The target is a bacterial histidine phosphatase family protein.

Target sequence: MRIVLLRHGKPDVPELGRLRASELRHWIKLYNSAGLKRSQRPSDKAVEIAVGCNAVVCSDLPRSIESAEMLGVEVVDFEASIFREMELPSANWPSPKLPLNVWAVLFRVLWFLGYSSNGESLREARLRALSGASRLEVIAEKHGSVILIGHGFLNRSIAKALLKSGWAGPLDPGKNHWGFGVYERSTAR

Starting minibinder sequence: MLSKEELEQEFEKLFKILKDFFGLDEEEKEDFDEVFEQIKKQFKNNEEVFEKGYRFLKDIFDDYDYYDFLFYIILNPRFFYFDFF

The two are predicted to dock like this:
Amino acid sequence: MRIVLLRHGKPDVPELGRLRASELRHWIKLYNSAGLKRSQRPSDKAVEIAVGCNAVVCSDLPRSIESAEMLGVEVVDFEASIFREMELPSANWPSPKLPLNVWAVLFRVLWFLGYSSNGESLREARLRALSGASRLEVIAEKHGSVILIGHGFLNRSIAKALLKSGWAGPLDPGKNHWGFGVYERSTAR
Amino acid sequence: MLSKEELEQEFEKLFKILKDFFGLDEEEKEDFDEVFEQIKKQFKNNEEVFEKGYRFLKDIFDDYDYYDFLFYIILNPRFFYFDFF
């Protein structure tokens, strides 16, 4: 049995300068609706591994769905919100402007420290990743192989769950856009 | 577990590491310091929630996730930025 965890391609979003904390939520909505930068293409190895899987799973976000298309996948078997990236909290604090990458890191750090702003907590996200891993195992058992065209943090948490349940593969499923990790388990009886 | 004073000290250390990591210019450093003071004010007003979250996060890091957190945040913020979404 084989599970492949692949990170979506590069989203086509404009570069922003500096923004306030309160503007981050709006940016995340724009980012979540964005398609891919089509000029940034997957490697031949990424295409080969994706086409070689019997089942294809995406999140319901455009960047995941469009990545399947760019990989040459004809049919997506599941699109599900369970496979979305771990949520980033937001705030309506008065603040000066900082670069977007600074805000993203700051709010992710705060999220790990327990700040969820009534969104998904770290604990809830880990439970969701465990549930996602279990669903991928069921699909892999039924079809022999499955690829998740997913997101960085969730894929890493799914990978940890797979390794703990006896799958063989890398600790890190891949950092870059189009990066992937292959997880295998014997079907022996 | 950490005392209240120890928790505040660890929080300040984390933010100093992040501030140094971003390679900010002098105006951005001043803006970062202002944001950090606002965060401290918010967490001081919600100290019970922050303390619970930090204890939960500490337990997870003792279960081998601490270095993964530092690796994704400290070593590659551009990669981590794209991972947020």
């Amino acid at each position: 049995m084989r599970i492949v965890l692949l990170r979506h391609g590069k989203p086509d979003v404009p570069e922003l300068g500096r923004l306030r904390a309160s503007e981050l939520r709006h940016w995340i909505k724009l980012y979540n609706s964005a398609g891919l930068k089509r000029s940034q293409r997957p490697s031949d190895k990424a295409v080969e591994i994706a086409v070689g899987c019997n089942a294809v799973v995406c999140s319901d976000l455009p960047r995941s769905i469009e990545s399947a298309e760019m990989l040459g996948v004809e049919v997506v078997d599941f699109e599900a919100s369970i496979f979305r990236e771990m949520e980033l909290p937001s705030a309506n604090w008065p603040s000066p402007k900082l670069p977007l990458n600074v805000w993203a890191v700051l709010f992710r750090v705060l999220w790990f420290l327990g700040y969820s702003s009534n969104g998904e907590s770290l604990r809830e996200a880990r439970l969701r990743a465990l549930s996602g891993a279990s669903r991928l195992e069921v699909i892999a058992e039924k079809h022999g192989s499955v690829i998740l065209i997913g997101h960085g943090f969730l894929n890493r948490s799914i990978a940890k769950a797979l390794l703990k349940s006896g799958w063989a593969g890398p600790l890190d499923p891949g950092k870059n856009h189009w990066g992937f990790g292959v997880y295998e388990r014997s079907t022996a009886r | 577990m950490l005392s209240k004073e120890e928790l505040e000290q660890e929080f300040e250390k984390l933010f100093k590491i992040l501030k140094d990591f971003f390679g900010l210019d002098e105006e951005e450093k001043e803006d970062f310091d202002e944001v950090f003071e606002q965060i401290k004010k918010q967490f001081k007003n919600n100290e019970e929630v922050f303390e619970k979250g930090y204890r939960f996060l500490k337990d997870i890091f003792d279960d081998y996730d601490y270095y993964d957190f530092l690796f994704y945040i400290i070593l590659n913020p551009r990669f981590f930025y794209f991972d947020f979404f």

Every structure and every change in binding described here is a computed prediction, and none has been measured.

Q: Is the binder with Asp65Ala+Phe79Lys+Asp83Arg predicted to be stronger, weaker or unchanged?

A: Weaker, so the starting sequence remains the working design. In that design, Asp65 grazes target Lys160, Phe79 rests against target Lys175, and Asp83 forms a salt bridge with target Arg7. The substitutions add positive charge near basic residues, which may be unfavorable, but the variant cannot be placed reliably on the target.

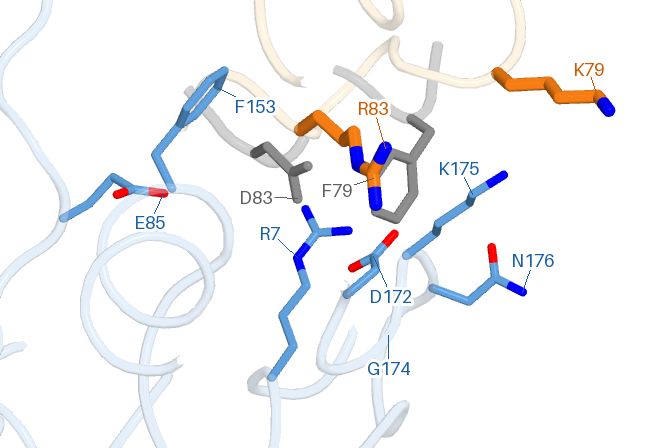
Asp83Arg and Phe79Lys near target Arg7 and Lys175, with old side chains gray, new ones orange and target residues blue. Here and below, any dashes link polar atoms that lie close in one sampled model; the description keeps to bonds found in a majority of the models.

Q: Does Asp68Thr+Tyr72His+Asp83Gln make the modelled binder stickier?

A: No, less sticky, and it is dropped. The substitutions remove the charges that pair Asp68 with target Arg156 and Asp83 with target Arg7, and replace Tyr72, which brushes target Arg156 and Asp172. The new arrangement is too uncertain to show which change matters.

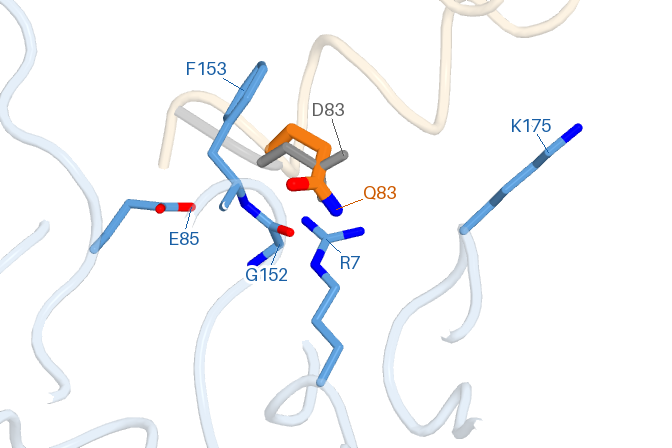
Asp83Gln near target Arg7, Glu85 and Lys175.

Q: What happens to predicted affinity with Asp31Glu+Phe69Leu+Phe79Gln?

A: It falls, and the working design stays. Asp31 pairs with target Arg18, Phe69 covers target Val109 and Phe112, and Phe79 meets target Lys175. Losing two aromatic rings may cost packing, though no dependable complex emerges to confirm this.

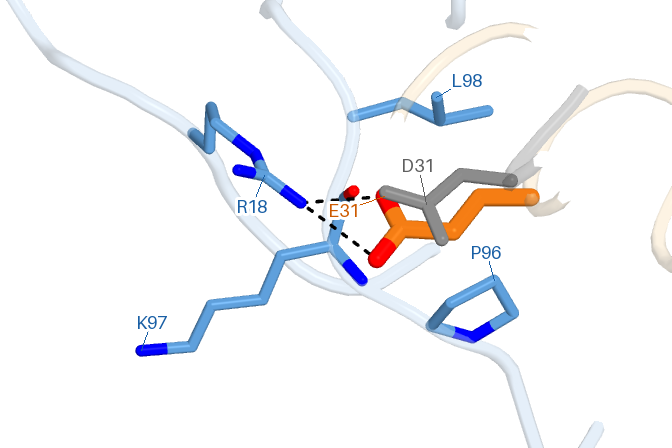
Asp31Glu near target Arg18 and Pro96.

Q: Is Phe43Tyr+Tyr72Leu+Phe82Leu expected to weaken binding?

A: Yes, so it is set aside. Phe43, in the binder's second helix, lies against target Leu110 and Tyr115, while Phe82 meets target His177 and Tyr72 makes only light contact. Again the variant has no trustworthy placement, leaving the cause open.

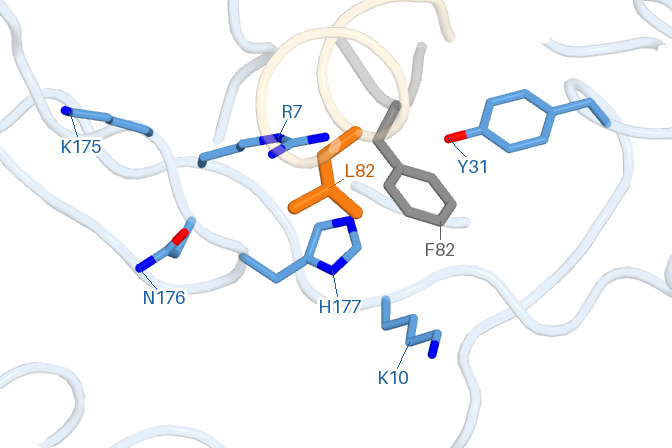
Phe82Leu near target Lys175 and His177.

Q: Is predicted binding worse or better with Val49Leu+Ile73Thr+Phe84Val?

A: Better, and this becomes the working design. In the third helix, Val49 hardly reaches target Gly114, whereas the longer leucine packs against both Gly114 and Tyr115. Thr73 gains a contact with target Phe153. Val84 touches less than phenylalanine does, but its backbone hydrogen-bonds to target Arg108. This step cannot separate their contributions.

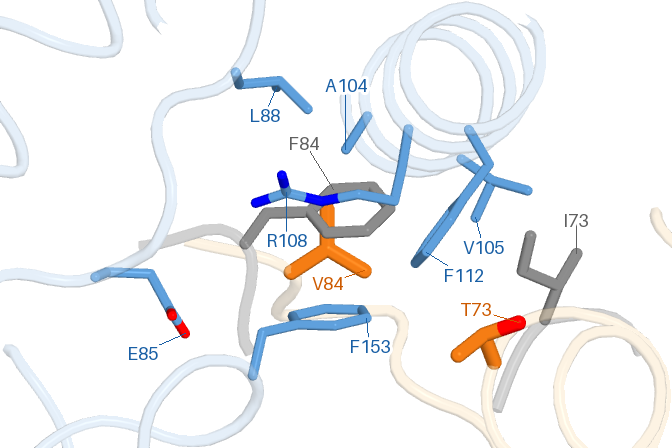
Phe84Val and Ile73Thr near target Ala104, Arg108 and Phe153.

Q: Does Leu14Ala+Leu18Val+Phe43Tyr give a stronger, weaker or unchanged binder in the prediction?

A: A weaker one, which is dropped. Both first-helix leucines lightly touch the hydrophobic target helix around Val109. Ala14 no longer reaches target Leu113, though Val18 settles against target Val105. Phe43 packs against target Leu110 and Leu113, but tyrosine only skims Leu113. Its hydroxyl may suit this greasy patch poorly.

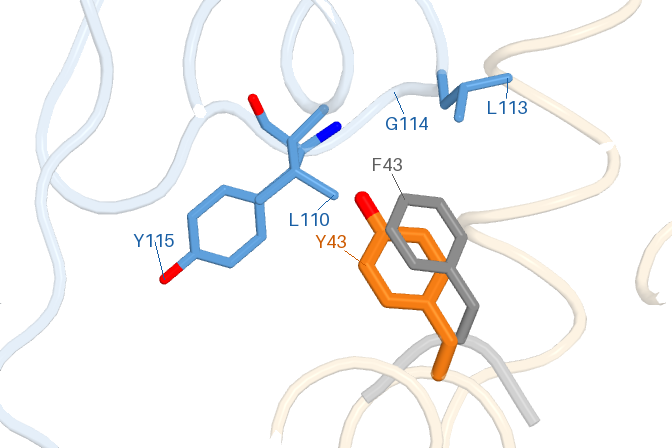
Phe43Tyr near target Leu110, Leu113 and Tyr115.

Q: Does Phe82Asp+Asp83Tyr+Val84Ile make the binder stickier in the model?

A: No, about equally sticky, so the working design stays. Near the binder's C-terminus, position 82 trades target Asn101 for His177 and a backbone hydrogen bond to Arg7. Tyr83 gives up the Arg7 salt bridge but lies against target Gly152, Phe153 and Lys175. Ile84 retains only target Ala104. Gains and losses may cancel.

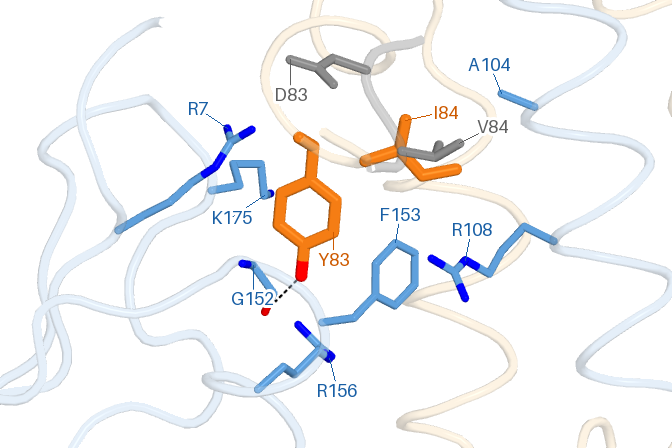
Asp83Tyr and Val84Ile near target Arg7, Ala104 and Phe153, with the old binder laid onto the new pose.

Q: What happens to computed affinity when Val84Phe is introduced?

A: It holds steady, and valine is kept. The restored ring adds packing against target Val105 and Arg108, but the backbone hydrogen bond to Arg108 and the neighboring Asp83 salt bridge disappear. This suggests that the earlier gain owes more to Val49Leu, Ile73Thr or both.

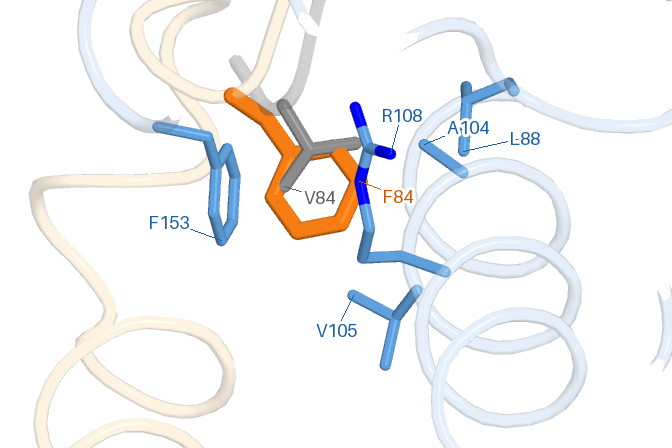
Val84Phe near target Ala104, Val105, Arg108 and Phe153.

Q: Does Gln38Ile weaken predicted binding?

A: No, it strengthens it and joins the working design. Gln38, in the second helix, only brushes target Trp93, while isoleucine packs against Trp93 and Ser95. This lone substitution earns the credit, probably because a branched nonpolar side chain covers the tryptophan ring better than a flexible polar one.

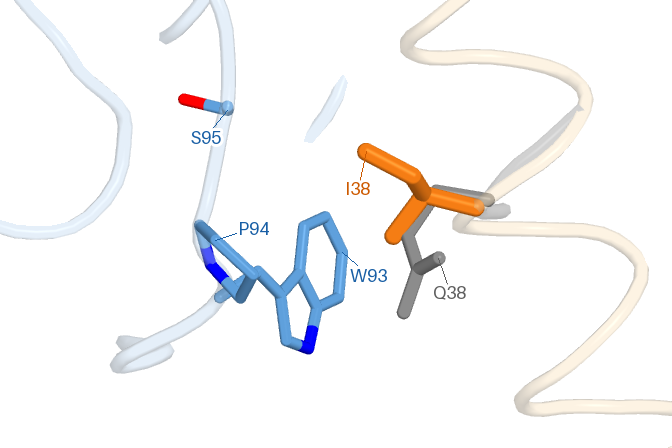
Gln38Ile near target Trp93, Pro94 and Ser95.

Q: Is modelled binding worse or better with Leu18Trp+Ile60Leu+Phe69Trp?

A: Much worse, and the variant is discarded. Position 18 moves from target Val109 to Val105, and position 60 has no lasting target contact either way. Trp69 keeps target Phe112 and Phe153 and adds Arg156, while Asp65 loses its salt bridge with target Lys160. The bulky rings may be hard to accommodate, but the contacts do not explain so large a drop.

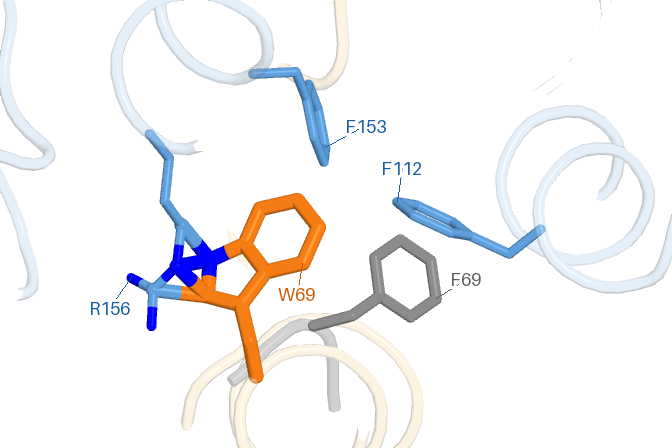
Phe69Trp near target Phe112, Phe153 and Arg156, with the old binder laid onto the new pose.

Q: Where does the prediction put Phe22Trp+Asp31Glu+Asp63Gln: stronger, weaker or unchanged?

A: Far weaker, so the working design stays. Phe22 sits against target Val102 and Val105, Asp31 meets target Arg18 and Pro96, and Asp63 makes no consistent contact. Both variants carrying Asp31Glu lack a reliable placement, which casts suspicion on it, but crowding by Trp22 is also possible.

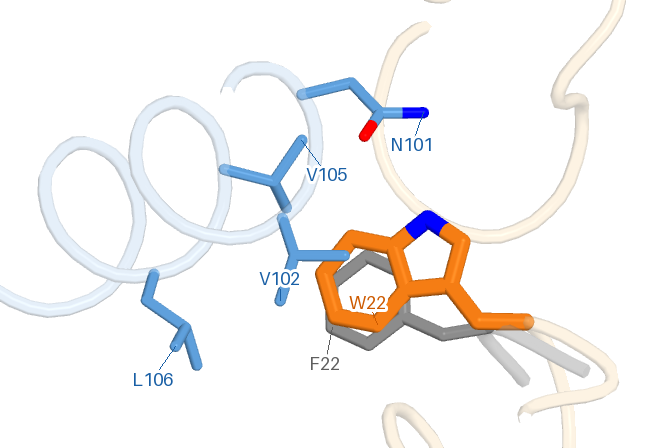
Phe22Trp near target Val102, Val105 and Leu106.

Q: Is Phe11Leu+Asn76Ser expected to make the binder stickier?

A: Yes, stickier, and both substitutions are carried forward. Position 11 just grazes target Leu113 before and after, and loop position 76 has no steady contact in this comparison. Elsewhere, Phe79 gains target Phe153 and Asp65 loses its salt bridge with target Lys160. These contacts offer no clear explanation.

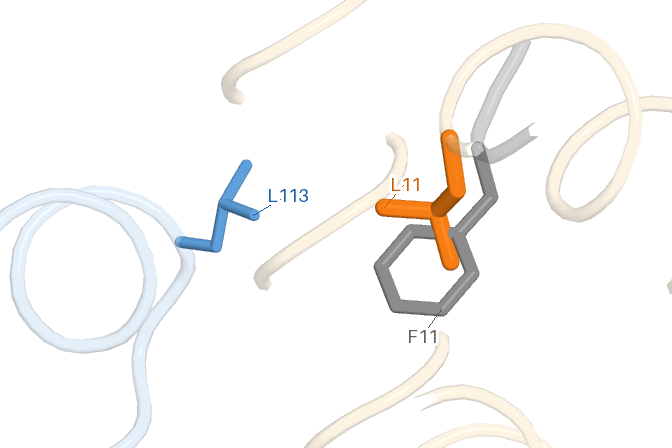
Phe11Leu near target Leu113.

Q: What happens to predicted affinity with Leu2Ser+Phe32Tyr+Gln42Glu?

A: It rises, giving a new working design. Position 2 makes no steady target contact, and Tyr32 preserves the phenylalanine's packing against target Val102 and Leu106. Glu42 stays against target Trp93 and adds a hydrogen bond, as a carboxylate can with an indole NH. That bond plausibly helps, but it is not isolated, and Tyr72 also gains contact with target Arg156.

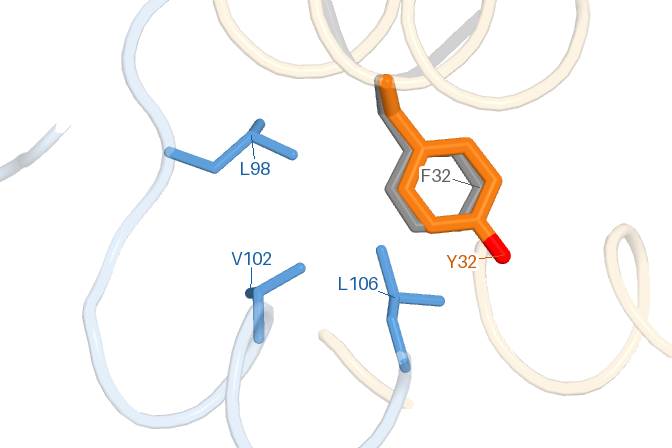
Phe32Tyr near target Leu98, Val102 and Leu106.

Q: Does Tyr32Trp+Phe56Trp weaken computed binding?

A: Yes, and neither substitution is kept. Trp32 holds target Val102 but loses Leu106. Trp56 leaves target Phe112 and Leu113 for Leu122 and Arg126, and Tyr72 loses target Arg156. The larger rings seem to fit the hydrophobic helix less well.

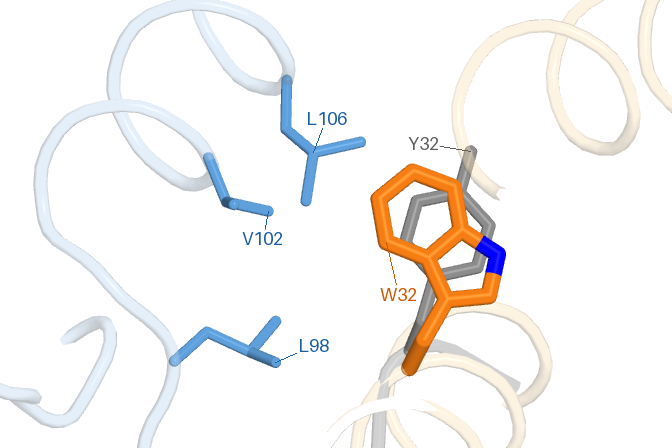
Tyr32Trp near target Leu98, Val102 and Leu106.

Q: Is predicted binding worse or better with Phe71Glu+Arg78Lys+Asp83Arg?

A: Neither; it is about the same, and the working design stays. Glu71 gives up target Asp172 and Lys175, while Lys78 picks up Lys175. Asp83 has a salt bridge to target Arg7 and hydrogen bonds to target Tyr31 and His177, whereas arginine makes only glancing contacts. The charge reversal is apparently tolerated in this background.

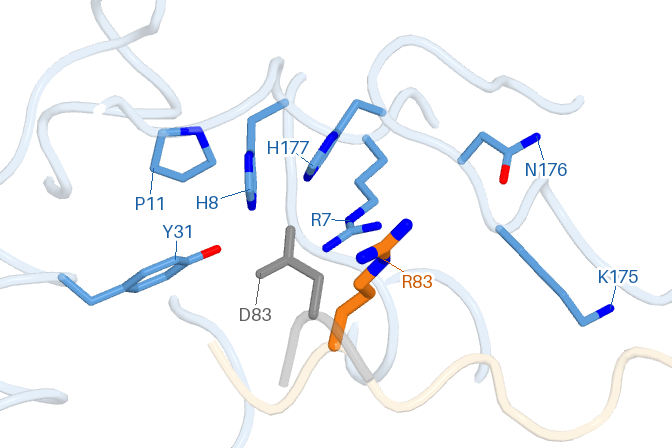
Asp83Arg near target Arg7, Tyr31 and His177.

Q: Is the binder with Asp83Gly predicted to be stronger, weaker or unchanged?

A: Essentially unchanged, and aspartate is retained. Glycine removes the same polar network and merely skims target Arg7, Glu85 and Phe153, while binder Glu27 gains a salt bridge with target Arg18. However convincing its contacts look, the Asp83 side chain appears dispensable here.

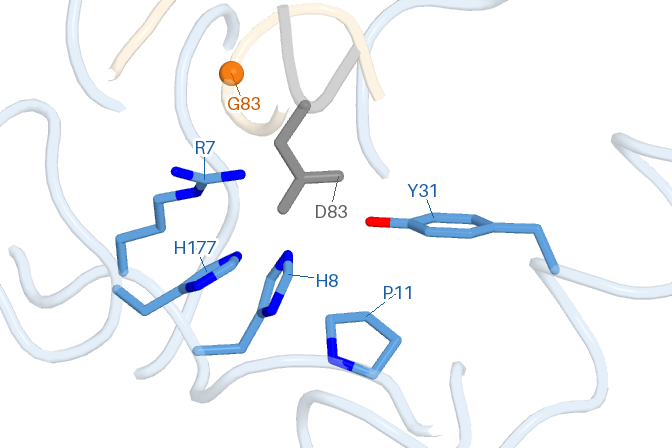
Asp83Gly near target Arg7, Tyr31 and His177.

Q: Does Glu28Arg+Leu49Gln make the modelled binder stickier?

A: No, less sticky, and it is dropped. Glu28 lies against target Arg18 and Pro99, whereas arginine finds no steady contact, perhaps repelled by Arg18. Gln49 exchanges leucine's packing against target Gly114 and Tyr115 for a hydrogen bond to the Gly114 backbone. The binder shifts, and its Phe15 and Tyr32 lose target Leu106. Either substitution could be responsible.

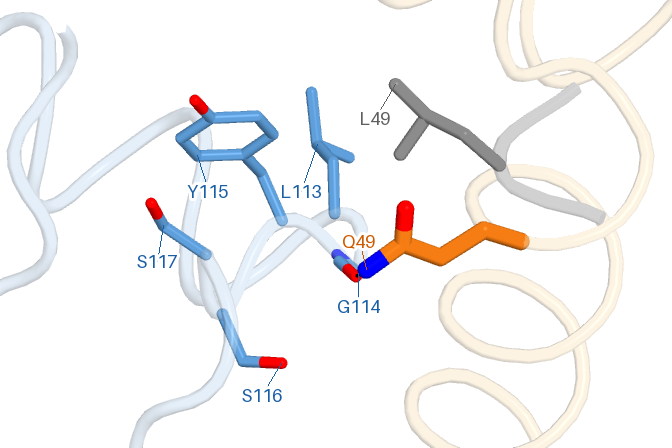
Leu49Gln near target Leu113, Gly114 and Tyr115.

The best design overall carries Leu2Ser+Phe11Leu+Phe32Tyr+Gln38Ile+Gln42Glu+Val49Leu+Ile73Thr+Asn76Ser+Phe84Val. It is predicted to bind far better than the start, with a confidently modelled interface.

Final sequence: MSSKEELEQELEKLFKILKDFFGLDEEEKEDYDEVFEIIKKEFKNNEELFEKGYRFLKDIFDDYDYYDFLFYTILSPRFFYFDVF

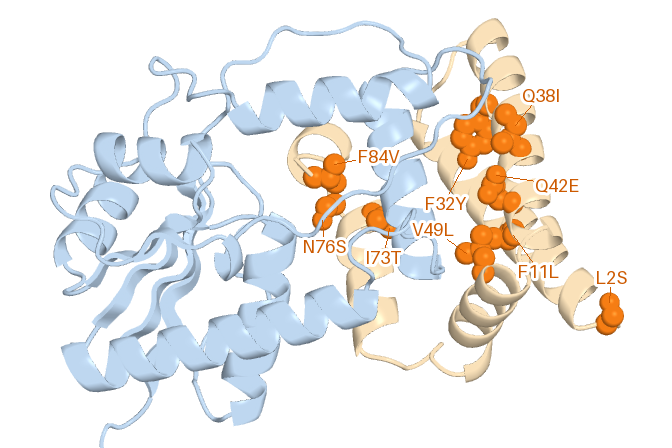
The final complex, with the target pale blue, the binder pale orange and side chains that differ from the start as orange spheres.

The predictions favor a binder that covers the target's hydrophobic helix from Val102 to Leu113, using Phe15, Leu18, Phe22, Tyr32, Phe43, Phe56 and Phe69. They also favor nonpolar side chains on either flank: Ile38 and Ile39 against target Trp93, and Leu49 against target Gly114 and Tyr115. Ile38 is the only individually demonstrated gain in the predictions, and Glu42 may complement it by hydrogen-bonding to Trp93.

Acidic binder residues suit the basic rim, with Glu28 beside target Arg18, Asp65 paired with Arg126, and Asp68 with Arg156 and Lys160. At the tail, Phe85 nestles against target Trp27, Ile28 and Tyr31, position 84 accepts valine or phenylalanine, and position 83 tolerates very different side chains.

The predictions argue against tryptophan at binder positions 18, 22, 32, 56 and 69, tyrosine at 43, glutamate at 31, arginine at 28 and glutamine at 49. Each appears only alongside other substitutions, so these warnings remain tentative.